The target is the archaeal protein GrpE.

Target sequence: MGKYIKHVYMYIFFMRQGNDEKNQEKSDKLETQYDKLKEDFKDYIKSNKRKEAKIELEIKKDISKRLLVAIDSLNRIIELDNNDSCEIMKKYSDNTRKNIEIIYNQMLSVLDICSIEPANGDEFNEQRHTAVGLEYGTTYPDNTIFKVIRKGYLIENNIIRPAEVIVMKKSTEQKAIKPGLWGRFLRWVHHAKFGFF

Starting binder, a 79-residue minibinder: GDDDDEDFFAALMAPIAAMRVIIAVIRSRKRRARRASRRRGGRSSSDRSTERILDRLIRLLERFIRRFENFLARFARRR

This is the structural model for those sequences.
């Protein structure tokens, strides 16, 4: 291609060296037509790359959905390490946990998957989050996230799965406002109804 | 215990197994696309682009699996 382009411009250059006004007009027209063709080809290449990117994204989304079970399994192992009462994780050192986290992150990176894990107190976003329970109280503002129950995932701003969260609810003056025991029970019922293992 | 070590190793192998299944699904998709193309009497530009993308994804997953298996082999020897 570079060799062909150089040949065309050398021909135009040679046509322009004469004092013949007809050759000047032909050279100008040829350059205009060639510049248009070159621009059209650039547009075609750009359009084709966009189509390929769209196809690749759809395939990656499908693959990512199939991979979520494995991703969730790794997260359960990582989260067990955070439990002081877990005797299994006491045997496996911080290095083991760090290596599992590296594996997890490398798996996400292979398909350009990003996690959805809002911080406690972040605003609830119904496109990125699914409320699976309520926390009554004032720990965080009303309609904000109390905590994340299960991470969500996205690829190139496309939601594969929203994050499952507990949402803060303004406390009410009710005698039925229950101790923390009822809050834990309601969360358990929500997980049994809507969470699958 | 040794059972706990087996459980961790099995959990670390799960992503590799999932990716191998995914590679098999992609290869099956390629076979179906090739059969459909033969019924139409030829391959379109879109068919060629799709096959290129599927081949690139297979190579990417195979490369990750090899690196991951090598990592796990070193991990298993230390434990």
């Amino acid at each position: 291609m570079g060799k062909y382009i150089k040949h065309v411009y050398m021909y135009i250059f040679f046509m322009r060296q004469g004092n013949d006004e007809k050759n000047q007009e032909k050279s100008d027209k040829l350059e205009t037509q060639y510049d248009k063709l070159k621009e059209d080809f650039k547009d075609y290449i750009k359009s084709n790359k966009r189509k390929e990117a769209k196809i690749e994204l759809e395939i990656k989304k499908d693959i990512s959905k199939r991979l979520l079970v494995a991703i969730d399994s790794l997260n359960r192992i990582i989260e067990l390490d955070n439990n002081d009462s877990c005797e299994i994780m006491k045997k496996y050192s911080d290095n083991t946990r760090k290596n599992i986290e590296i594996i997890y992150n490398q798996m996400l990176s292979v398909l350009d998957i990003c996690s959805i894990e809002p911080a406690n107190g972040d605003e609830f976003n119904e496109q990125r989050h699914t409320a699976v329970g309520l926390e009554y109280g004032t720990t965080y503002p009303d309609n904000t996230i109390f905590k994340v129950i299960r991470k969500g995932y996205l690829i190139e701003n496309n939601i594969i799965r929203p994050a499952e969260v507990i949402v803060m609810k303004k406390s009410t003056e009710q005698k039925a406002i229950k101790p923390g025991l009822w809050g834990r029970f309601l969360r358990w019922v929500h997980h049994a109804k809507f969470g699958f293992f | 215990g040794d059972d706990d070590d087996e459980d961790f190793f099995a959990a670390l192998m799960a992503p590799i197994a999932a990716m191998r299944v995914i590679i098999a699904v992609i290869r099956s998709r390629k076979r179906r696309a090739r059969r459909a193309s033969r019924r139409r009497g030829g391959r379109s530009s879109s068919d060629r682009s799709t096959e290129r993308i599927l081949d690139r994804l297979i190579r990417l997953l195979e490369r990750f699996i090899r690196r991951f298996e090598n990592f796990l082999a070193r991990f298993a020897r230390r434990r």

Every structure and every effect on binding described here is computed rather than measured.

## Variant 1: F8M

If F8M is made, the binder is predicted to bind the target worse than its parent, the best design so far, which here is the starting sequence.

F8, in the binder's first helix, rests against target I77, I88, M89 and Y92. Methionine keeps I77 and Y92 but loses I88 and M89. The binder also shifts on the target, and its F71 loses contact with target I103. Both side chains are hydrophobic, so the likely difference is shape: a broad, rigid ring covers this patch better than a slim, flexible chain. F8 stays.

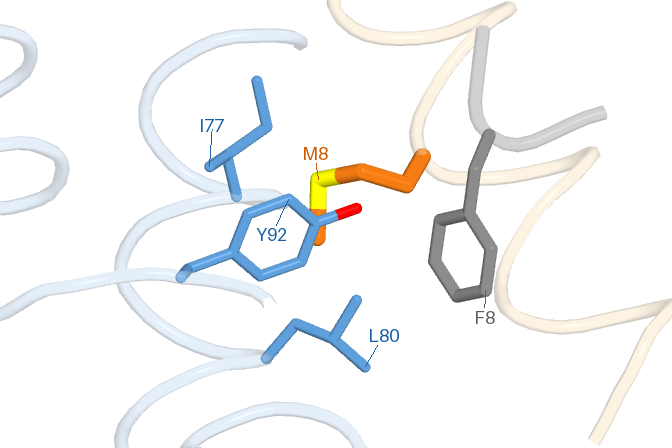
F8M near target I77, L80 and Y92, with the old binder laid onto the new pose; the old side chain is gray, the new one orange and the target's residues blue. Throughout, dashed lines are the polar contacts of just the one model drawn; the text follows the consensus of the predictions, so the two can differ.

## Variant 2: R52K

Under R52K, predicted binding to the target is worse.

Binder R52, in the second helix, forms a salt bridge with target E52 (the shared number is a coincidence). Lysine keeps the positive charge but makes no lasting contact with the target. The binder moves, and its S49 loses a hydrogen bond to the same glutamate. Charge alone seems insufficient here, perhaps because arginine reaches farther and can meet a carboxylate in more ways. The replacement is dropped.

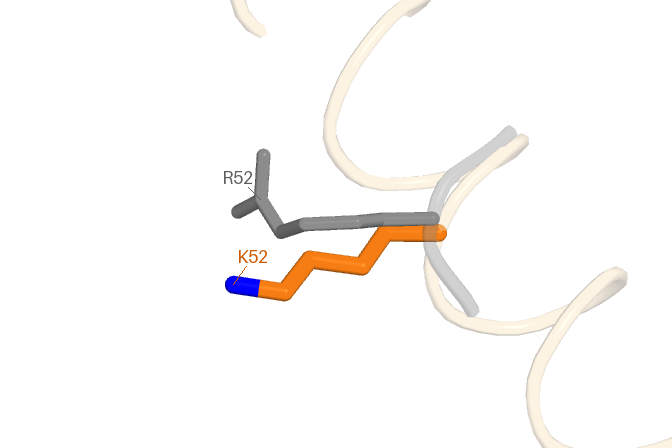
R52K, with the old binder laid onto the new pose and no target residue near enough to be drawn.

## Variant 3: R52M

Against the parent, the R52M variant loses on predicted affinity.

Methionine is long but uncharged, so the salt bridge to target E52 disappears, and no stable contact takes its place. Farther along the helix, binder F71 gains a contact with target T96, which apparently does not compensate. Together with the lysine result, this suggests that the starting design benefits from the arginine–glutamate pair itself. R52 is retained.

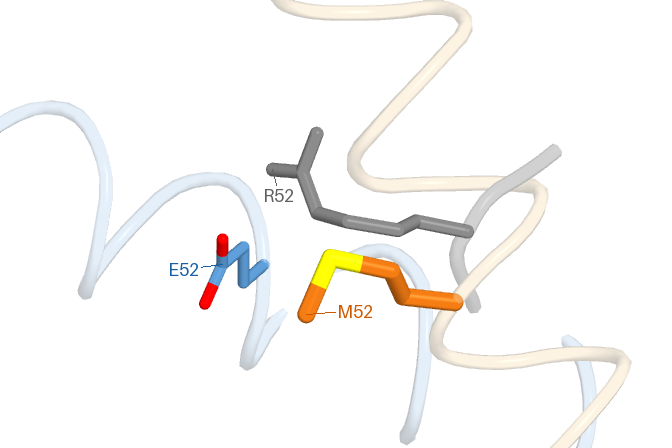
R52M beside target E52.

## Variant 4: F71I

If F71I is made, the binder is expected to bind the target better.

F71, in the binder's second helix, lies against target N99 and I103. The smaller isoleucine keeps only N99, so its own contacts do not explain the gain. Elsewhere, binder L57 now meets target I63, binder R67 meets target I103, and binder F68 meets target L74, while binder M19 loses target M107. Removing the bulky ring may let neighboring side chains settle more closely onto the target. F71I is carried forward in the new parent.

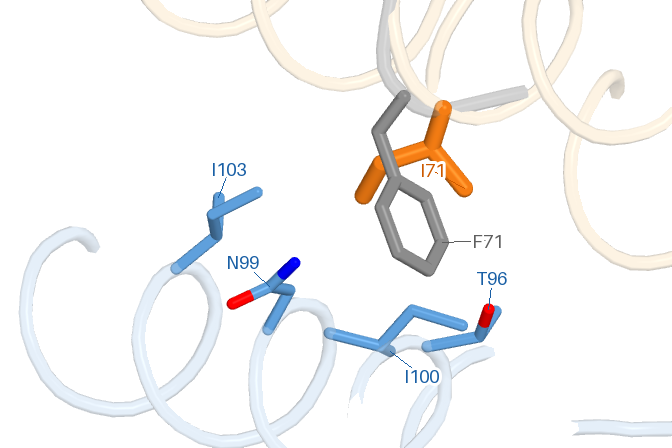
F71I among target T96, N99, I100 and I103, with the old binder laid onto the new pose.

## Variant 5: D7M

Under D7M, modelled binding is essentially unaffected.

D7, in the binder's first helix, has no persistent contact with the target. Methionine only grazes target L80, and binder F68 picks up target M107. A hydrophobic side chain generally pays off when it is buried, and this one probably sits too near the rim of the interface for that. The parent keeps D7.

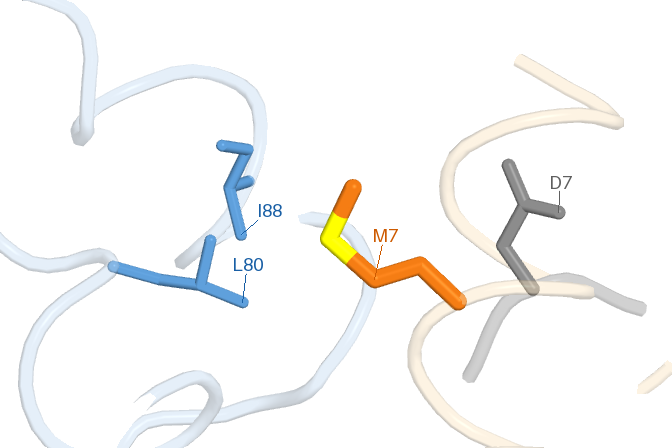
D7M near target L80 and I88.

## Variant 6: L12Y

Against the parent, the L12Y variant has lower predicted affinity.

In this parent, L12 of the binder's first helix touches target I77. Tyrosine contacts target I100 instead, and the binder repositions. Binder R29 gains a salt bridge to target D62, while binder T50 and L57 reach target I59 and L111, respectively. In exchange, binder P15 loses target L74, binder I22 loses target I63, and the hydrogen bond from binder S49 to target E52 breaks.

A large ring with a polar hydroxyl probably fits this hydrophobic site poorly, and the new contacts seem not to repay the disturbance. L12 stays.

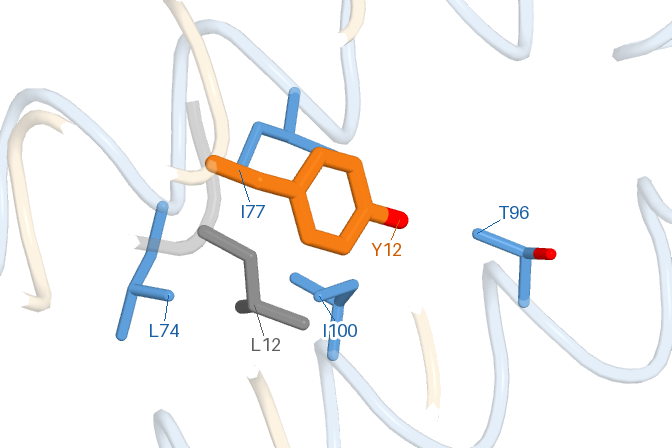
L12Y among target L74, I77, T96 and I100.

## Variant 7: R52K

If R52K is made in the parent that carries F71I, the binder is predicted to bind about equally well.

Here binder R52 only brushes target E52, rather than forming the salt bridge seen in the starting design. Lysine again has no lasting target contact, and binder F68 gains target M107. The replacement that hurt earlier now costs little, plausibly because there is little left to lose. A residue's value can depend on the rest of the design. The parent is unchanged.

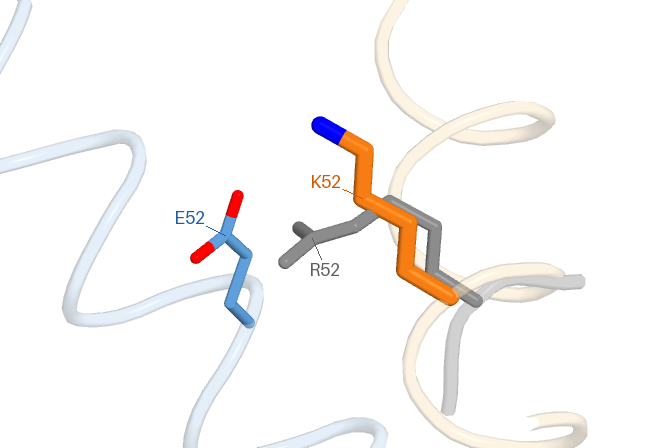
R52K beside target E52, in the binder carrying F71I.

## Variant 8: V25Y

Under V25Y, predicted binding to the target is far better.

V25, in the binder's first helix, is short and makes only glancing contact with target R66. Tyrosine lies against target D62, I63 and R66 and forms hydrogen bonds with D62 and R66. Nearby, binder R29 gains salt bridges to target E58 and D62, and binder A18 meets target A70. Some packing is lost: binder I22 with target I63, binder S49 with target E52, and binder L57 with target I59.

Tyrosine appears well matched to this mixed surface. Its ring can cover the isoleucine and the nonpolar stretch of the arginine, while its hydroxyl can engage the charged groups. Unlike position 12, this site seems to offer both room and polar partners. V25Y joins F71I in the new parent.

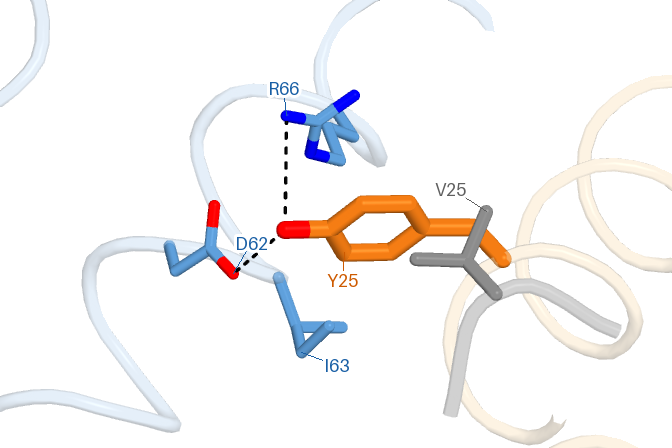
V25Y against target D62, I63 and R66.

## Variant 9: A18N

Against the parent, the A18N variant ties on computed affinity.

A18, in the binder's first helix, touches target A70. Asparagine keeps that contact, adds target V69 and forms a hydrogen bond to the backbone of A70. These additions bring no clear benefit, possibly because the amide must give up bonds to water to sit against a nonpolar surface. A18 is kept.

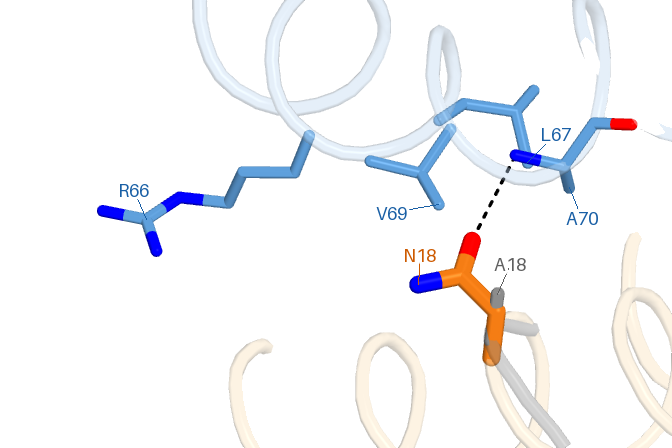
A18N near target R66, L67, V69 and A70.

## Variant 10: F8W

If F8W is made, the binder is expected to bind about as well as the parent.

Binder F8 now contacts target I88, Y92, T96 and I100. Tryptophan keeps T96 and I100 and trades I88 and Y92 for I77, while binder R78 comes to rest against target Y92. Since methionine did worse in the starting design, the site may prefer an aromatic side chain, with no advantage from a larger one. F8 remains.

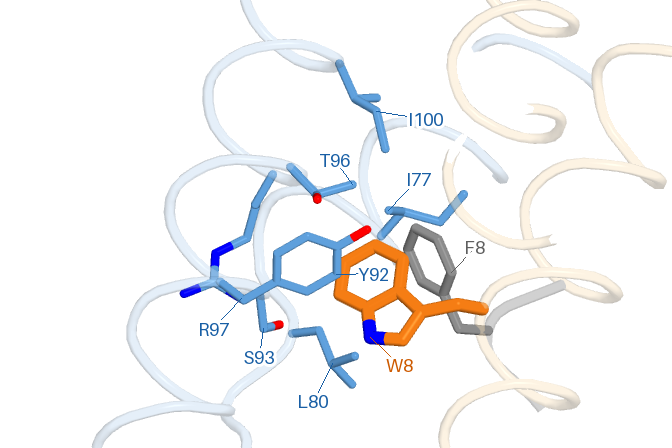
F8W among target I77, L80, Y92, T96 and I100.

## Variant 11: F75R

Under F75R, predicted binding is about the same.

F75, late in the binder's second helix, leans on target Y92. Arginine contacts target M89 instead, and binder F8 loses target I88. Tolerance of so different a side chain suggests a partly exposed position, where arginine's hydrocarbon segment can touch the target while its charge stays in water. The replacement is not adopted.

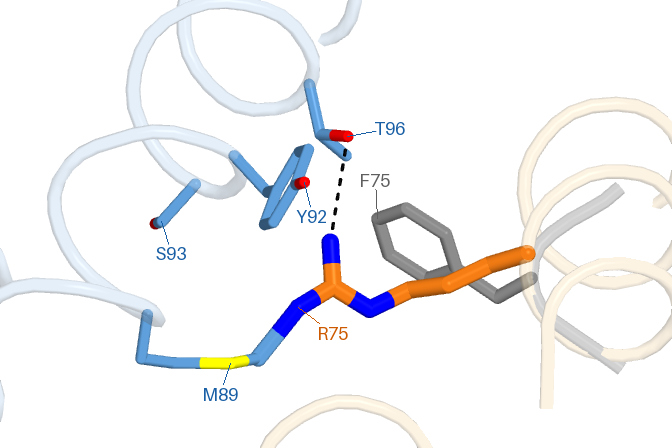
F75R near target M89, Y92, S93 and T96.

## Variant 12: L54Y

Against the parent, the L54Y variant is level on predicted affinity.

L54, in the binder's second helix, contacts target I59, and tyrosine does the same without finding a new partner. Binder I22 regains target I63, but binder R29 loses its salt bridges to target E58 and D62, and binder S49 loses its hydrogen bond to target E52. Those polar links may therefore be dispensable, which points to Y25 itself as the likelier source of the gain from V25Y. L54 stays.

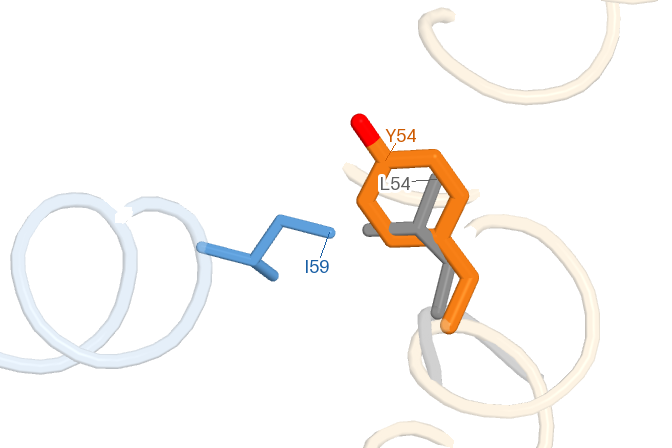
L54Y beside target I59.

## Variant 13: F68L

If F68L is made, the binder is predicted to bind roughly equally well.

F68, in the binder's second helix, sits against a hydrophobic patch formed by target L74, I103 and M107. Leucine keeps L74 and I103 and gives up M107. An aromatic ring seems unnecessary here, as a smaller nonpolar side chain covers enough of the patch. With no gain, the parent keeps F68.

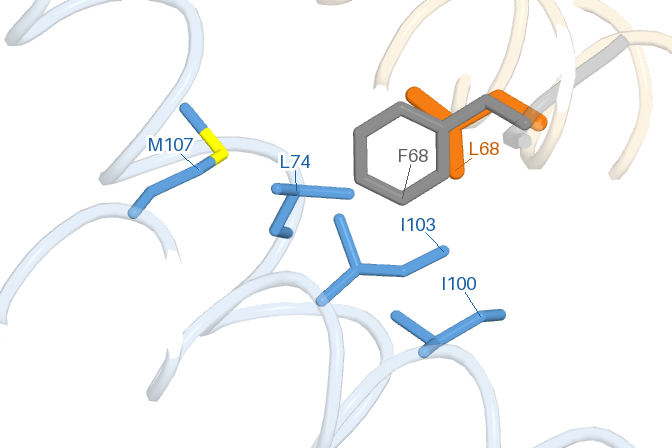
F68L among target L74, I100, I103 and M107.

## Variant 14: F68D

Under F68D, modelled binding to the target is far worse.

Of the same patch, aspartate keeps only target I103. The binder shifts, and its first helix loses contacts too: binder P15 and A18 part from target A70, and binder I22 from target R66. Because leucine is tolerated, the missing ring is unlikely to be the cause. More probably, a short, charged side chain leaves the patch uncovered and is costly to bury, unsettling both binder helices. The replacement is discarded.

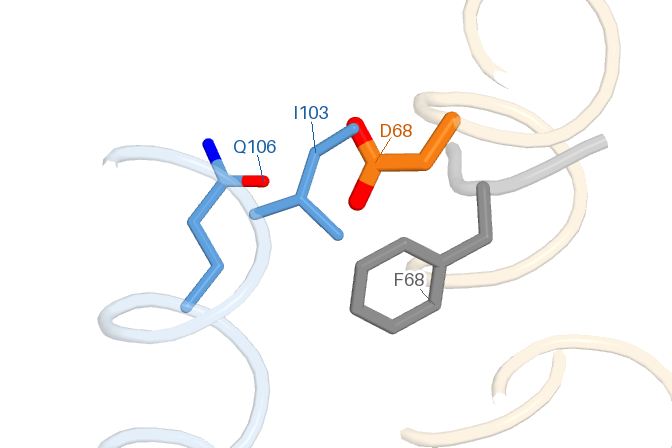
F68D near target I103 and Q106, with the old binder laid onto the new pose.

## Variant 15: R67N

Against the parent, the R67N variant ties on expected affinity.

R67, in the binder's second helix, touches target I103 and forms a hydrogen bond with target Q106. The shorter asparagine keeps I103 but loses the bond. Elsewhere, binder D5 gains target I88, and binder F8 gains target L80 and C86. Binder A11, P15 and F64 lose target I77, A70 and I103, respectively. The hydrogen bond may be worth little, or these exchanges may offset its loss. R67 stays.

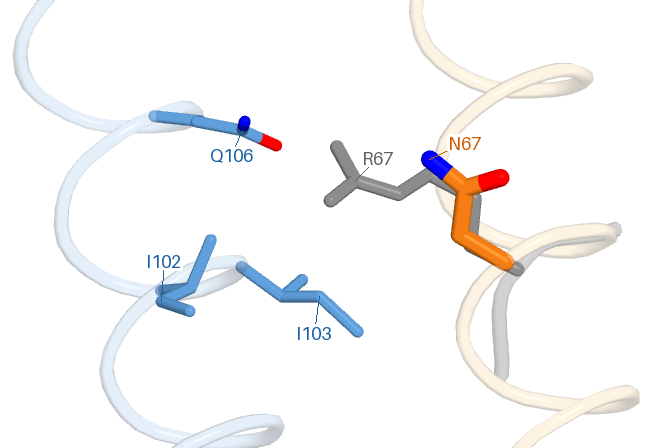
R67N near target I102, I103 and Q106.

## What GrpE wants from a binder

The best design overall is V25Y+F71I. Its modelled interface is confident, and it is predicted to bind far better than the starting design.

Final sequence: GDDDDEDFFAALMAPIAAMRVIIAYIRSRKRRARRASRRRGGRSSSDRSTERILDRLIRLLERFIRRFENILARFARRR

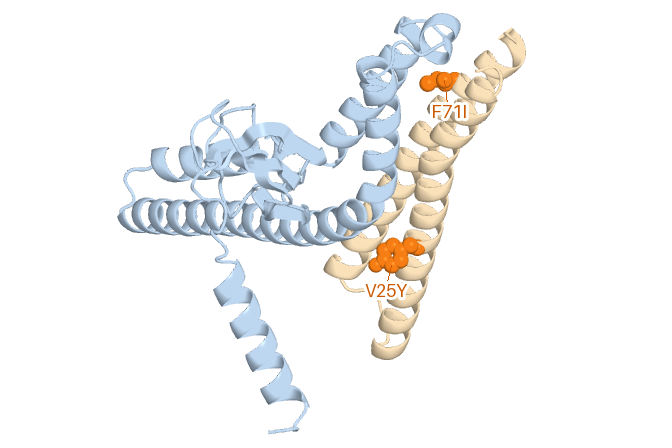
The whole final complex, with the target pale blue, the binder pale orange and the side chains that differ from the start shown as orange spheres.

The predictions favor two binder helices covering the target's helical, largely hydrophobic face. At binder position 68, they favor a sizable nonpolar side chain, phenylalanine or leucine, against target L74 and I103. Position 8 does best with an aromatic ring near target T96 and I100, position 12 with leucine rather than tyrosine, and position 71 with isoleucine rather than phenylalanine. Binder P15, I22, I53, L60 and F64 extend the modelled nonpolar surface, though none was varied.

At the target's charged end, the largest predicted gain comes from tyrosine at binder position 25, which combines packing and hydrogen bonding at target D62, I63 and R66. Arginine is favored at binder position 52 when it pairs with target E52, as it does in the final design. Binder positions 7, 18, 54, 67 and 75 accept the replacements tried without a predicted gain.

The predictions disfavor aspartate at binder position 68 most strongly, and also a bulky polar ring at 12, methionine at 8, and the loss of a well-formed salt bridge at 52.